# Editing a nanobody against an antibiotic biosynthesis monooxygenase

The target, an antibiotic biosynthesis monooxygenase from Pseudonocardiales, has this sequence: MAIVVRAELRIAPGTREEFLKAATALTDAAAKEAGTLRYDWYTSDDPTEFVVIEEYADPDAALAHNQNCAVLLRRIGKVAEITSADLHGYLGPTLEAWVAERSFAHAYSPLG

The starting nanobody, numbered sequentially like the target, is: QVQLQESGGGLVQPGGSLRLSCAASGRTDKYFIDGWFRQAPGKGREFVASISSDGDYTDYTDSVKGRFTISRDNAKNTMYLQMNNLKPEDTATYYCARVVFYFYVIRERDYEHWGQGTQVTVSS

This is the structural model for those sequences.
Amino acid sequence: MAIVVRAELRIAPGTREEFLKAATALTDAAAKEAGTLRYDWYTSDDPTEFVVIEEYADPDAALAHNQNCAVLLRRIGKVAEITSADLHGYLGPTLEAWVAERSFAHAYSPLG
Amino acid sequence: QVQLQESGGGLVQPGGSLRLSCAASGRTDKYFIDGWFRQAPGKGREFVASISSDGDYTDYTDSVKGRFTISRDNAKNTMYLQMNNLKPEDTATYYCARVVFYFYVIRERDYEHWGQGTQVTVSS
């Protein structure tokens, strides 16, 4: 069952170029991952605010993306903070535990 | 329910070498990241190196690149940090840590399981 994620990130002032290089590399890597179905970045009129929409075929696909992109995700972490994360689907115990430990994260089950 | 145990710390002269081990026991996960962190007295804990569960992806902080090598032996459920050409500034308590899932950003606070630490002292 697919997992859909919307995450908000805020970057440190003056780090936009570094962030965009890492985000572009993440998008390129995600495009090669069979279980990563969507990986789209969005910006706003606040130049430090970014949103990413991600879709994974199942919880294992999300974990595989994590492992595959660990270096890039750490580079993002040097310049950005996650301010919000909304996860949708049947997340499984690993993703549910992750959400439960973080006040900025919320889980939504399928309607039905 | 993952337990991590470091070993291999000690006293060494500048230019020397040490190999740290981190043995994991308990729950086995297919995907995770293992990392080494270090903390000198009066300082915050800093990232040293990390390795993916399959061993294919490694990362290092700039100050240790070319001197430290992270590796793992999955048959033994053990991660290693080979530390060569040690310097006084490498003196710290070294901790191994594991994160099973981090959604987007990998920081120290994302690591869920920690060892108790092993001391490395580099001194004449």

Every structure and outcome here is computed by a predictive model, and nothing has been measured in a laboratory.

## CDR2 and CDR3 on the target's helices and strands

Step 1 puts tyrosine in place of the binder's Thr58 in CDR2 and arginine in place of Phe103 in CDR3. The result ranks far lower than the starting parent sequence and is discarded. Thr58 only grazes the target's Val71, whereas Phe103 lies against its Val5, Glu54 and Trp98. The variant cannot be placed with confidence, so its contacts are unknown. A charge in this largely nonpolar site may be costly, but the tyrosine could also be responsible.

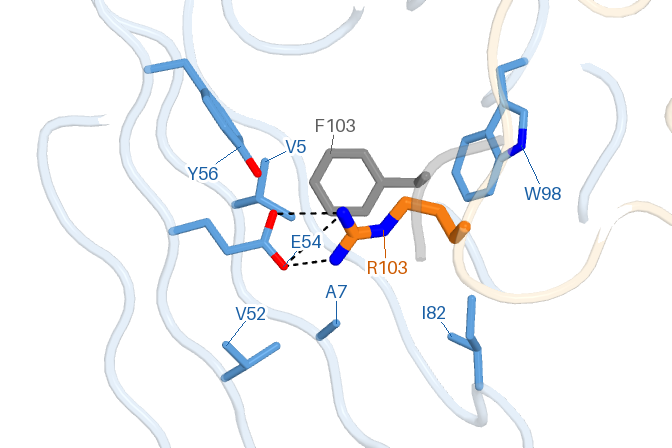
Arginine in place of Phe103 near the target's Val5, Glu54 and Trp98, with the old side chain gray, the new one orange and target residues blue. Here and below, any dashes link polar atoms that lie close in one sampled model; the text goes by what most predictions agree on, which may be fewer bonds.

Step 2 uses isoleucine in place of Tyr57 and leucine in place of Ile106. It is superior by the score and becomes the parent sequence. Ile57 still touches the target's Asn68, though without tyrosine's hydrogen bond. Leu106 leaves the target's Ala70, stays against Leu73 and Arg74, and gains a backbone-to-backbone hydrogen bond with Leu73. Moving the side-chain branch outward may let CDR3 settle against this helix, although the edits are not tested separately.

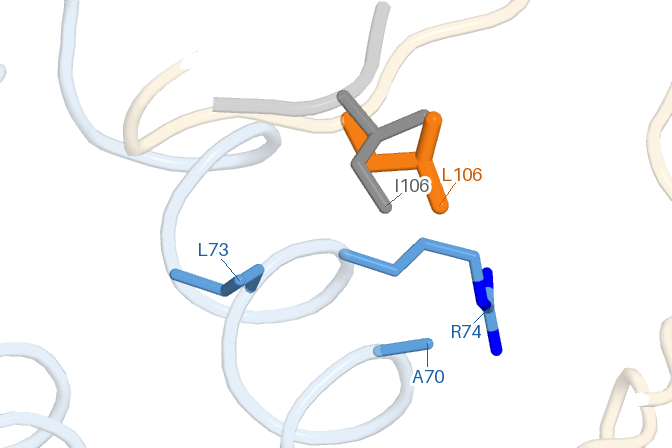
Leucine in place of Ile106, with the target's Ala70, Leu73 and Arg74.

Step 3, with glycine in place of both Ser52 and Asp59 and tyrosine in place of Leu106, brings a large predicted loss and is dropped. The glycines give up packing on the target's Gln67 and Val71, along with Asp59's salt bridge to its Arg74. Tyr106 reaches the target's Ala70 but loses both the packing and the backbone bond with Leu73. Any of these changes could loosen the hold on the helical face.

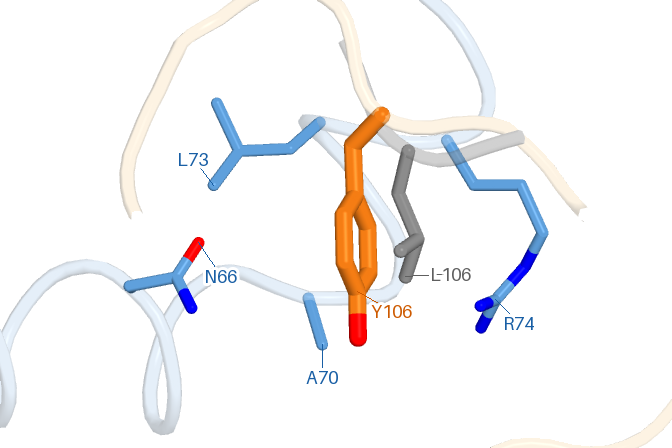
Tyrosine in place of Leu106, with the target's Ala70, Leu73 and Arg74.

In step 4, glycine in place of Asp54 and phenylalanine in place of Asp59 are together predicted to diminish binding, so the parent sequence stays. Gly54 loses a hydrogen bond to the target's Gln67. Phe59 spreads over the target's Ala70, Val71 and Arg74, but cannot pair with the arginine's charge, and the binder's Ile33 and Phe47 lose their packing. The added nonpolar surface apparently does not repay these losses.

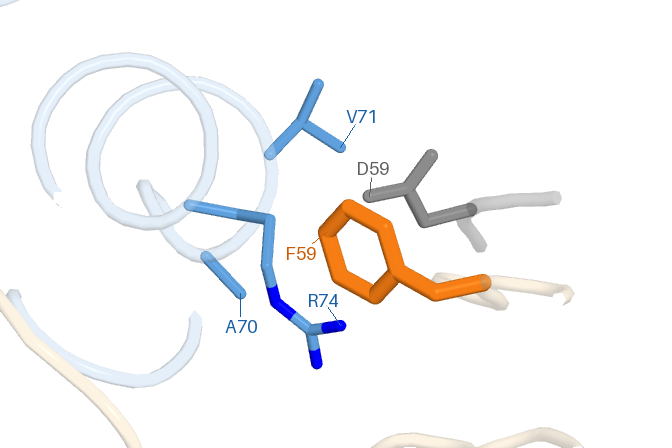
Phenylalanine in place of Asp59, with the target's Ala70, Val71 and Arg74.

Step 5 tries methionine in place of Ile57 alone, which ranks lower and is not kept. Both side chains rest on the target's Asn68, and the binder's Phe103 even gains packing on the target's Ala7 and Ala85. The contacts do not explain the loss.

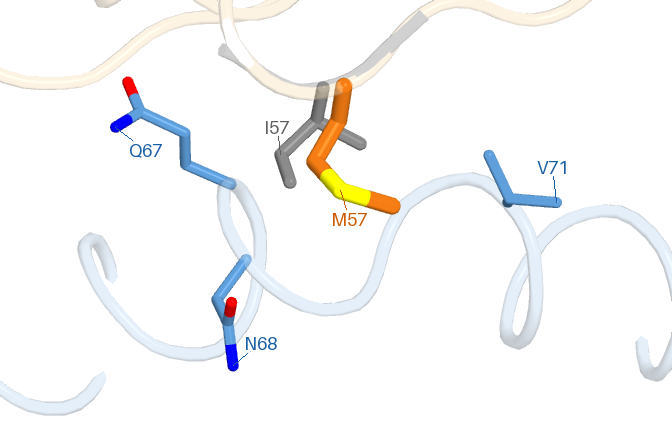
Methionine in place of Ile57, with the target's Gln67, Asn68 and Val71.

## The strand pocket and the target's Gln67

Step 6 places leucine in place of Tyr104 in CDR3, for a predicted gain that makes it the parent sequence. The tyrosine packs among the target's strand residues Ala7, Leu9, Val52, Glu54 and Ile82, and hydrogen bonds to Glu54. Leucine keeps only Ala7 and Ile82. Since the design improves while contacts disappear, the pocket may accommodate a compact aliphatic group more easily than a ring with a hydroxyl.

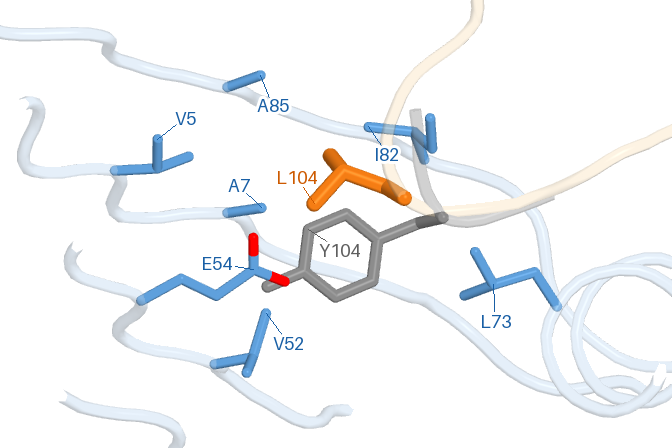
Leucine in place of Tyr104, with the target's Ala7, Val52, Glu54 and Ile82.

Step 7 combines methionine in place of Tyr31 in CDR1 with leucine in place of Ser53 in CDR2. It is far inferior by the score and is set aside. Tyr31 covers the target's Leu63, Ala64 and Gln67, while methionine merely brushes Gln67. Leu53 touches that glutamine but loses the serine's hydrogen bonds, and the binder's Ile33, Ser52 and Asp54 also lose their hold on it. The pair seems to dismantle the network around Gln67.

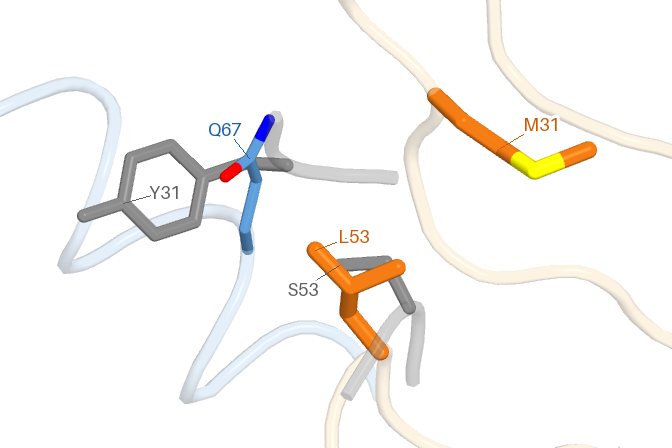
Methionine in place of Tyr31 and leucine in place of Ser53 beside the target's Gln67, with the old binder overlaid on the new pose.

Step 8 has valine in place of Phe32, phenylalanine in place of Tyr102 and leucine in place of Phe103. It ranks far higher, and all three edits enter the parent sequence. Val32 gains a backbone hydrogen bond to the target's Gln67, which Phe32 scarcely reaches. Phe102 loses the hydroxyl's bond to the backbone of the target's Asn66, but keeps its own backbone bond to Asn66 and its packing there and on Leu73. Leu103 retains the target's Val5 and Trp98 and adds Ile82. Smaller side chains may fit better here, though no one edit can take the credit.

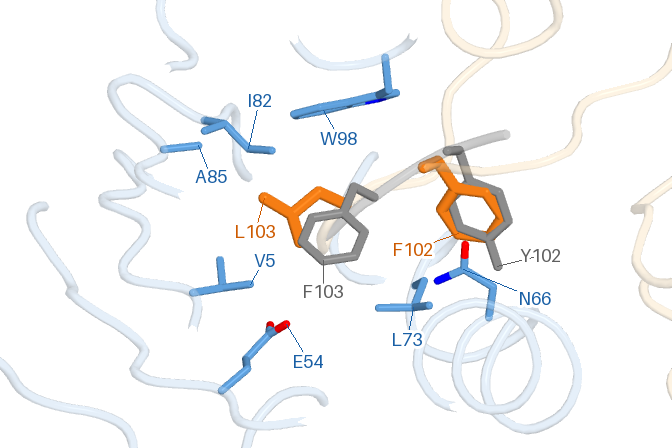
Leucine in place of Phe103 and phenylalanine in place of Tyr102, with the target's Val5, Asn66, Leu73, Ile82 and Trp98.

## The nonpolar stretch of CDR3

Step 9, methionine in place of Phe102 with glutamate in place of Leu106, is predicted to diminish binding sharply and is rejected. Met102 keeps the ring's contacts with the target's Asn66 and Leu73. Glu106 retains the backbone bond to Leu73 and forms a salt bridge with the target's Arg74, but no longer packs on Leu73. The new charge pair may be a poor exchange for nonpolar cover, or methionine may fill its site less well.

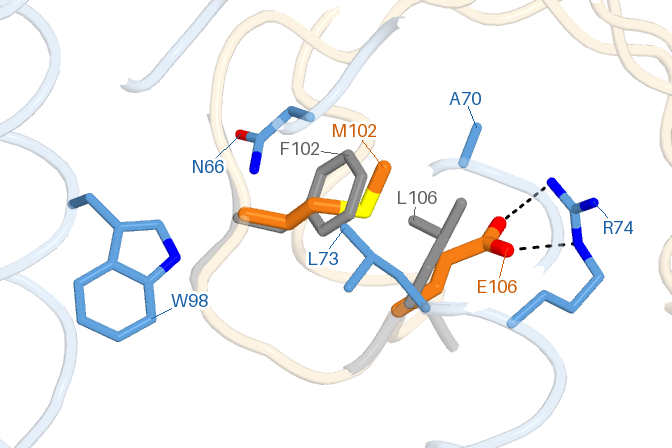
Glutamate in place of Leu106 and methionine in place of Phe102, with the target's Asn66, Leu73 and Arg74.

Step 10 introduces phenylalanine in place of Ile33, serine in place of Asp59 and tryptophan in place of Val105. The predicted loss is large, and none is kept. Phe33 adds packing on the target's Ala70, and Trp105 extends valine's patch of Ile76, Gly77 and Ile82 to Ala80 and Glu81. However, Ser59 gives up the salt bridge with the target's Arg74, and the binder's Leu104 loses the target's Trp41 and Glu54. The missing charge, the added bulk or both could be responsible.

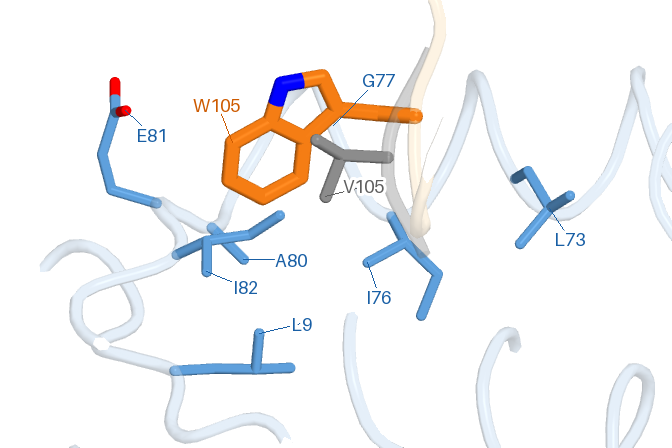
Tryptophan in place of Val105, with the target's Ile76, Gly77, Ala80, Glu81 and Ile82.

With tryptophan in place of Leu104 as its only edit, step 11 ranks far lower, and leucine stays. In the parent sequence, Leu104 now packs on the target's Leu9, Trp41, Val52, Glu54 and Ile82. Tryptophan leaves Glu54 and spreads to Leu73, Ile76 and Gly77, while the binder's distant Val32 and Ile33 lose their contacts with the target's Gln67. This suggests that an oversized ring shifts the binder, consistent with leucine's advantage over tyrosine.

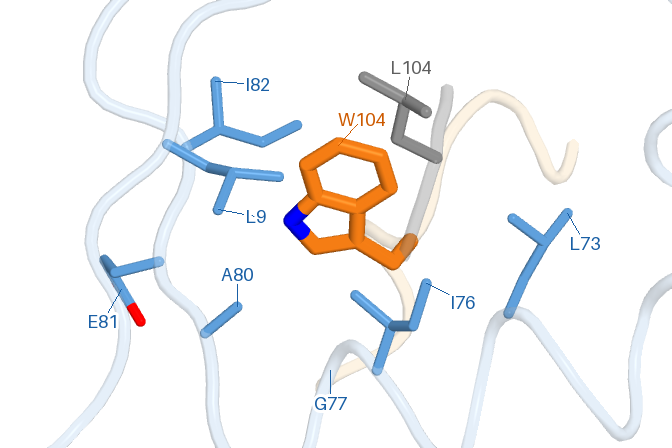
Tryptophan in place of Leu104, with the target's Leu9, Leu73, Ile76, Gly77 and Ile82.

Step 12 sets proline in place of Val105. It is far inferior by the score and is abandoned. Proline keeps the target's Ile82 but loses Ile76 and Gly77, and the neighboring Leu104 loses the target's Glu54 and Ile82. Because proline restricts the backbone, it probably bends the loop away from a shape that suits both positions.

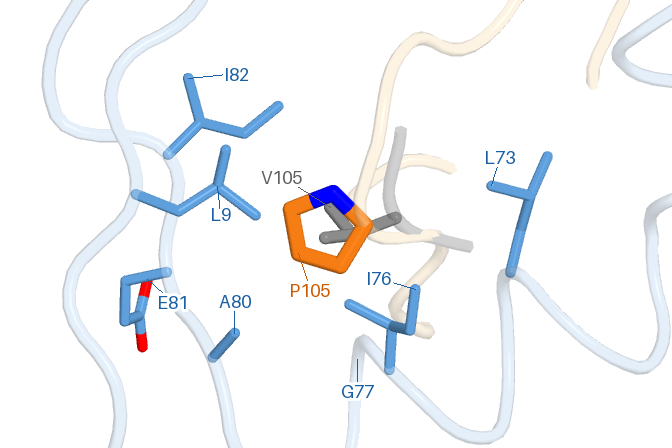
Proline in place of Val105, with the target's Ile76, Gly77 and Ile82.

## CDR1 and the charged end of CDR3

Step 13 brings threonine in place of Ile33, methionine in place of Val100 and isoleucine in place of Arg107. The outcome is a predicted loss, leaving the parent sequence unchanged. Position 100 is marginal to the interface either way, and Ile107 rests on the target's Gly77 as arginine does. Thr33 no longer packs on the target's Gln67, and the binder's Val32 loses its backbone bond there. A looser CDR1 is one plausible cause.

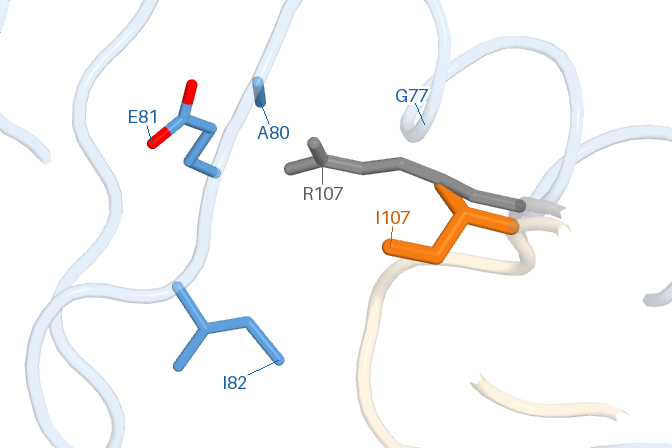
Isoleucine in place of Arg107, with the target's Gly77, Ala80 and Glu81.

Step 14, with methionine in place of Leu106 and lysine in place of Arg107, ranks lower and is not carried forward. Met106 keeps leucine's contacts and adds the target's Ala70. Lys107 gains hydrogen bonds to the backbone of the target's Gly77 and Ala80, plus a salt bridge with Glu81. Meanwhile, the binder's Leu104 loses the target's Glu54 and Ile82, and framework Tyr60 loses its backbone bond to the target's Arg74. Gains at the edge may count for less than a well-seated core.

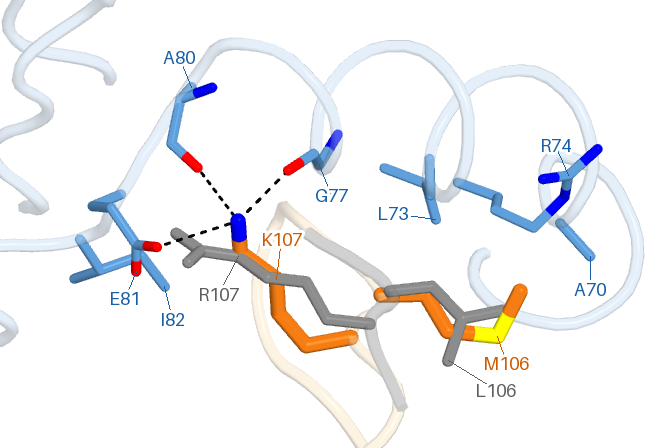
Methionine in place of Leu106 and lysine in place of Arg107, with the target's Ala70, Leu73, Arg74, Gly77, Ala80 and Glu81.

Step 15 takes histidine in place of Val32, asparagine in place of Ile33 and aspartate in place of Glu112. It is inferior by the score and is discarded. Position 112 has no lasting target contact in either form. His32 loses the backbone bond to the target's Gln67, and both Asn33 and the binder's Tyr31 fail to pack on that residue. The weakened CDR1 contacts offer the likeliest explanation.

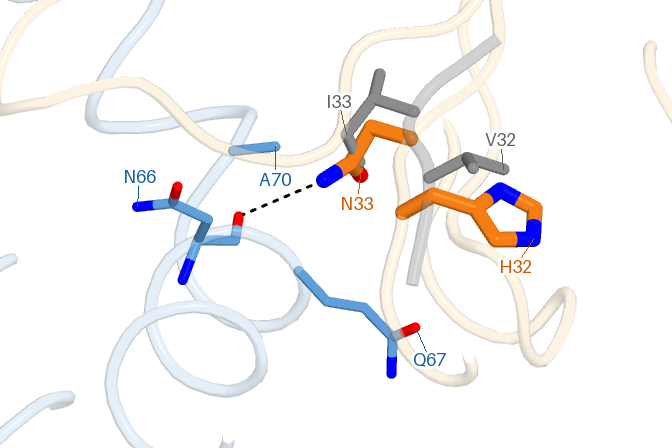
Asparagine in place of Ile33 and histidine in place of Val32, with the target's Asn66, Gln67 and Ala70.

Step 16 uses phenylalanine in place of Tyr31, threonine in place of Val32 and leucine in place of Ile33. It ranks about level with the parent sequence, which is retained. Phe31 covers the target's Asp60, Leu63, Ala64 and Gln67 just as tyrosine does, Thr32 preserves the backbone bond to Gln67, and Leu33 shifts from Gln67 to Ala70. CDR1 appears to tolerate edits that roughly conserve shape.

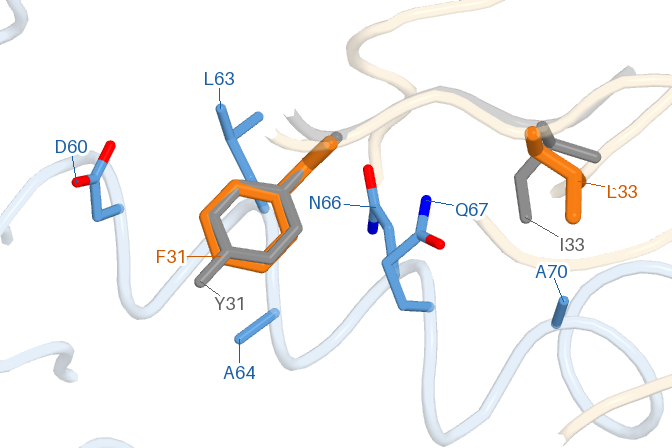
Phenylalanine in place of Tyr31 and leucine in place of Ile33, with the target's Asp60, Leu63, Ala64, Gln67 and Ala70.

In step 17, glutamate in place of Arg109 leaves predicted binding essentially unchanged and is not adopted. The salt bridge with the target's Glu81 disappears, and Glu109 makes only a glancing contact with the target's Arg102. Since even charge reversal is tolerated, that bridge seems to contribute little.

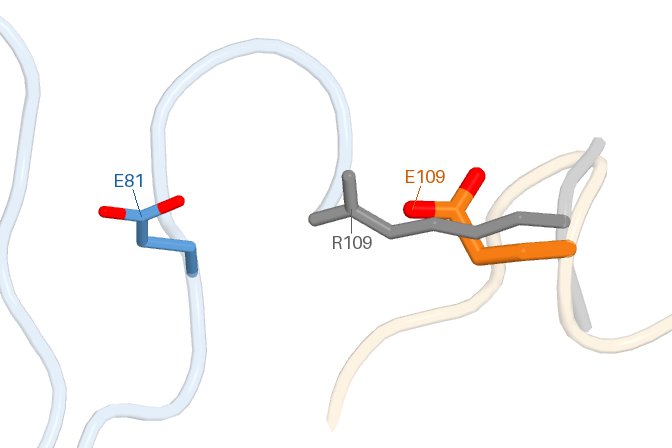
Glutamate in place of Arg109, with the target's Glu81.

## What this target asks of a binder

The best design comes from step 8 and carries Val32, Ile57, Phe102, Leu103, Leu104 and Leu106 from steps 2, 6 and 8. It ranks far higher than the start, with a confidently predicted interface.

Its sequence is: QVQLQESGGGLVQPGGSLRLSCAASGRTDKYVIDGWFRQAPGKGREFVASISSDGDITDYTDSVKGRFTISRDNAKNTMYLQMNNLKPEDTATYYCARVVFFLLVLRERDYEHWGQGTQVTVSS

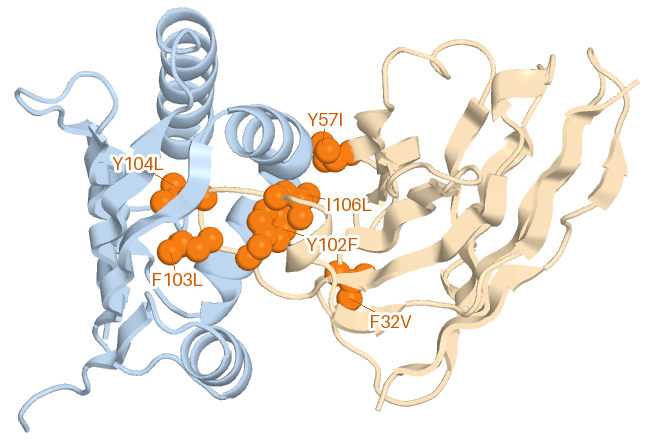
The whole final complex, with the target pale blue, the binder pale orange and side chains that differ from the start as orange spheres.

The predictions favor a nonpolar CDR3 of carefully limited bulk. The binder's Phe101 and Phe102 lie against the target's helices, Leu103 and Leu104 reach its strands, and Val105 and Leu106 cover the helix from Leu73 to Gly77. The clearest lessons come from single edits: leucine at 104 outranks both tyrosine and tryptophan, valine at 105 outranks proline, and isoleucine at 57 outranks methionine.

Combined edits give more tentative support to an aromatic ring at binder position 31, a small branched residue at 32, an aliphatic one at 33 and serine at 53, all around the target's Gln67. They also favor aspartate at 59, opposite the target's Arg74, since every variant lacking it ranks lower. Charges at 103 or 106 and a ring at 105 or 106 occur only in predicted losses, whereas the charge at 109 appears dispensable. Overall, the predictions favor keeping the nonpolar core seated and its neighboring backbone hydrogen bonds intact over adding contacts through larger side chains.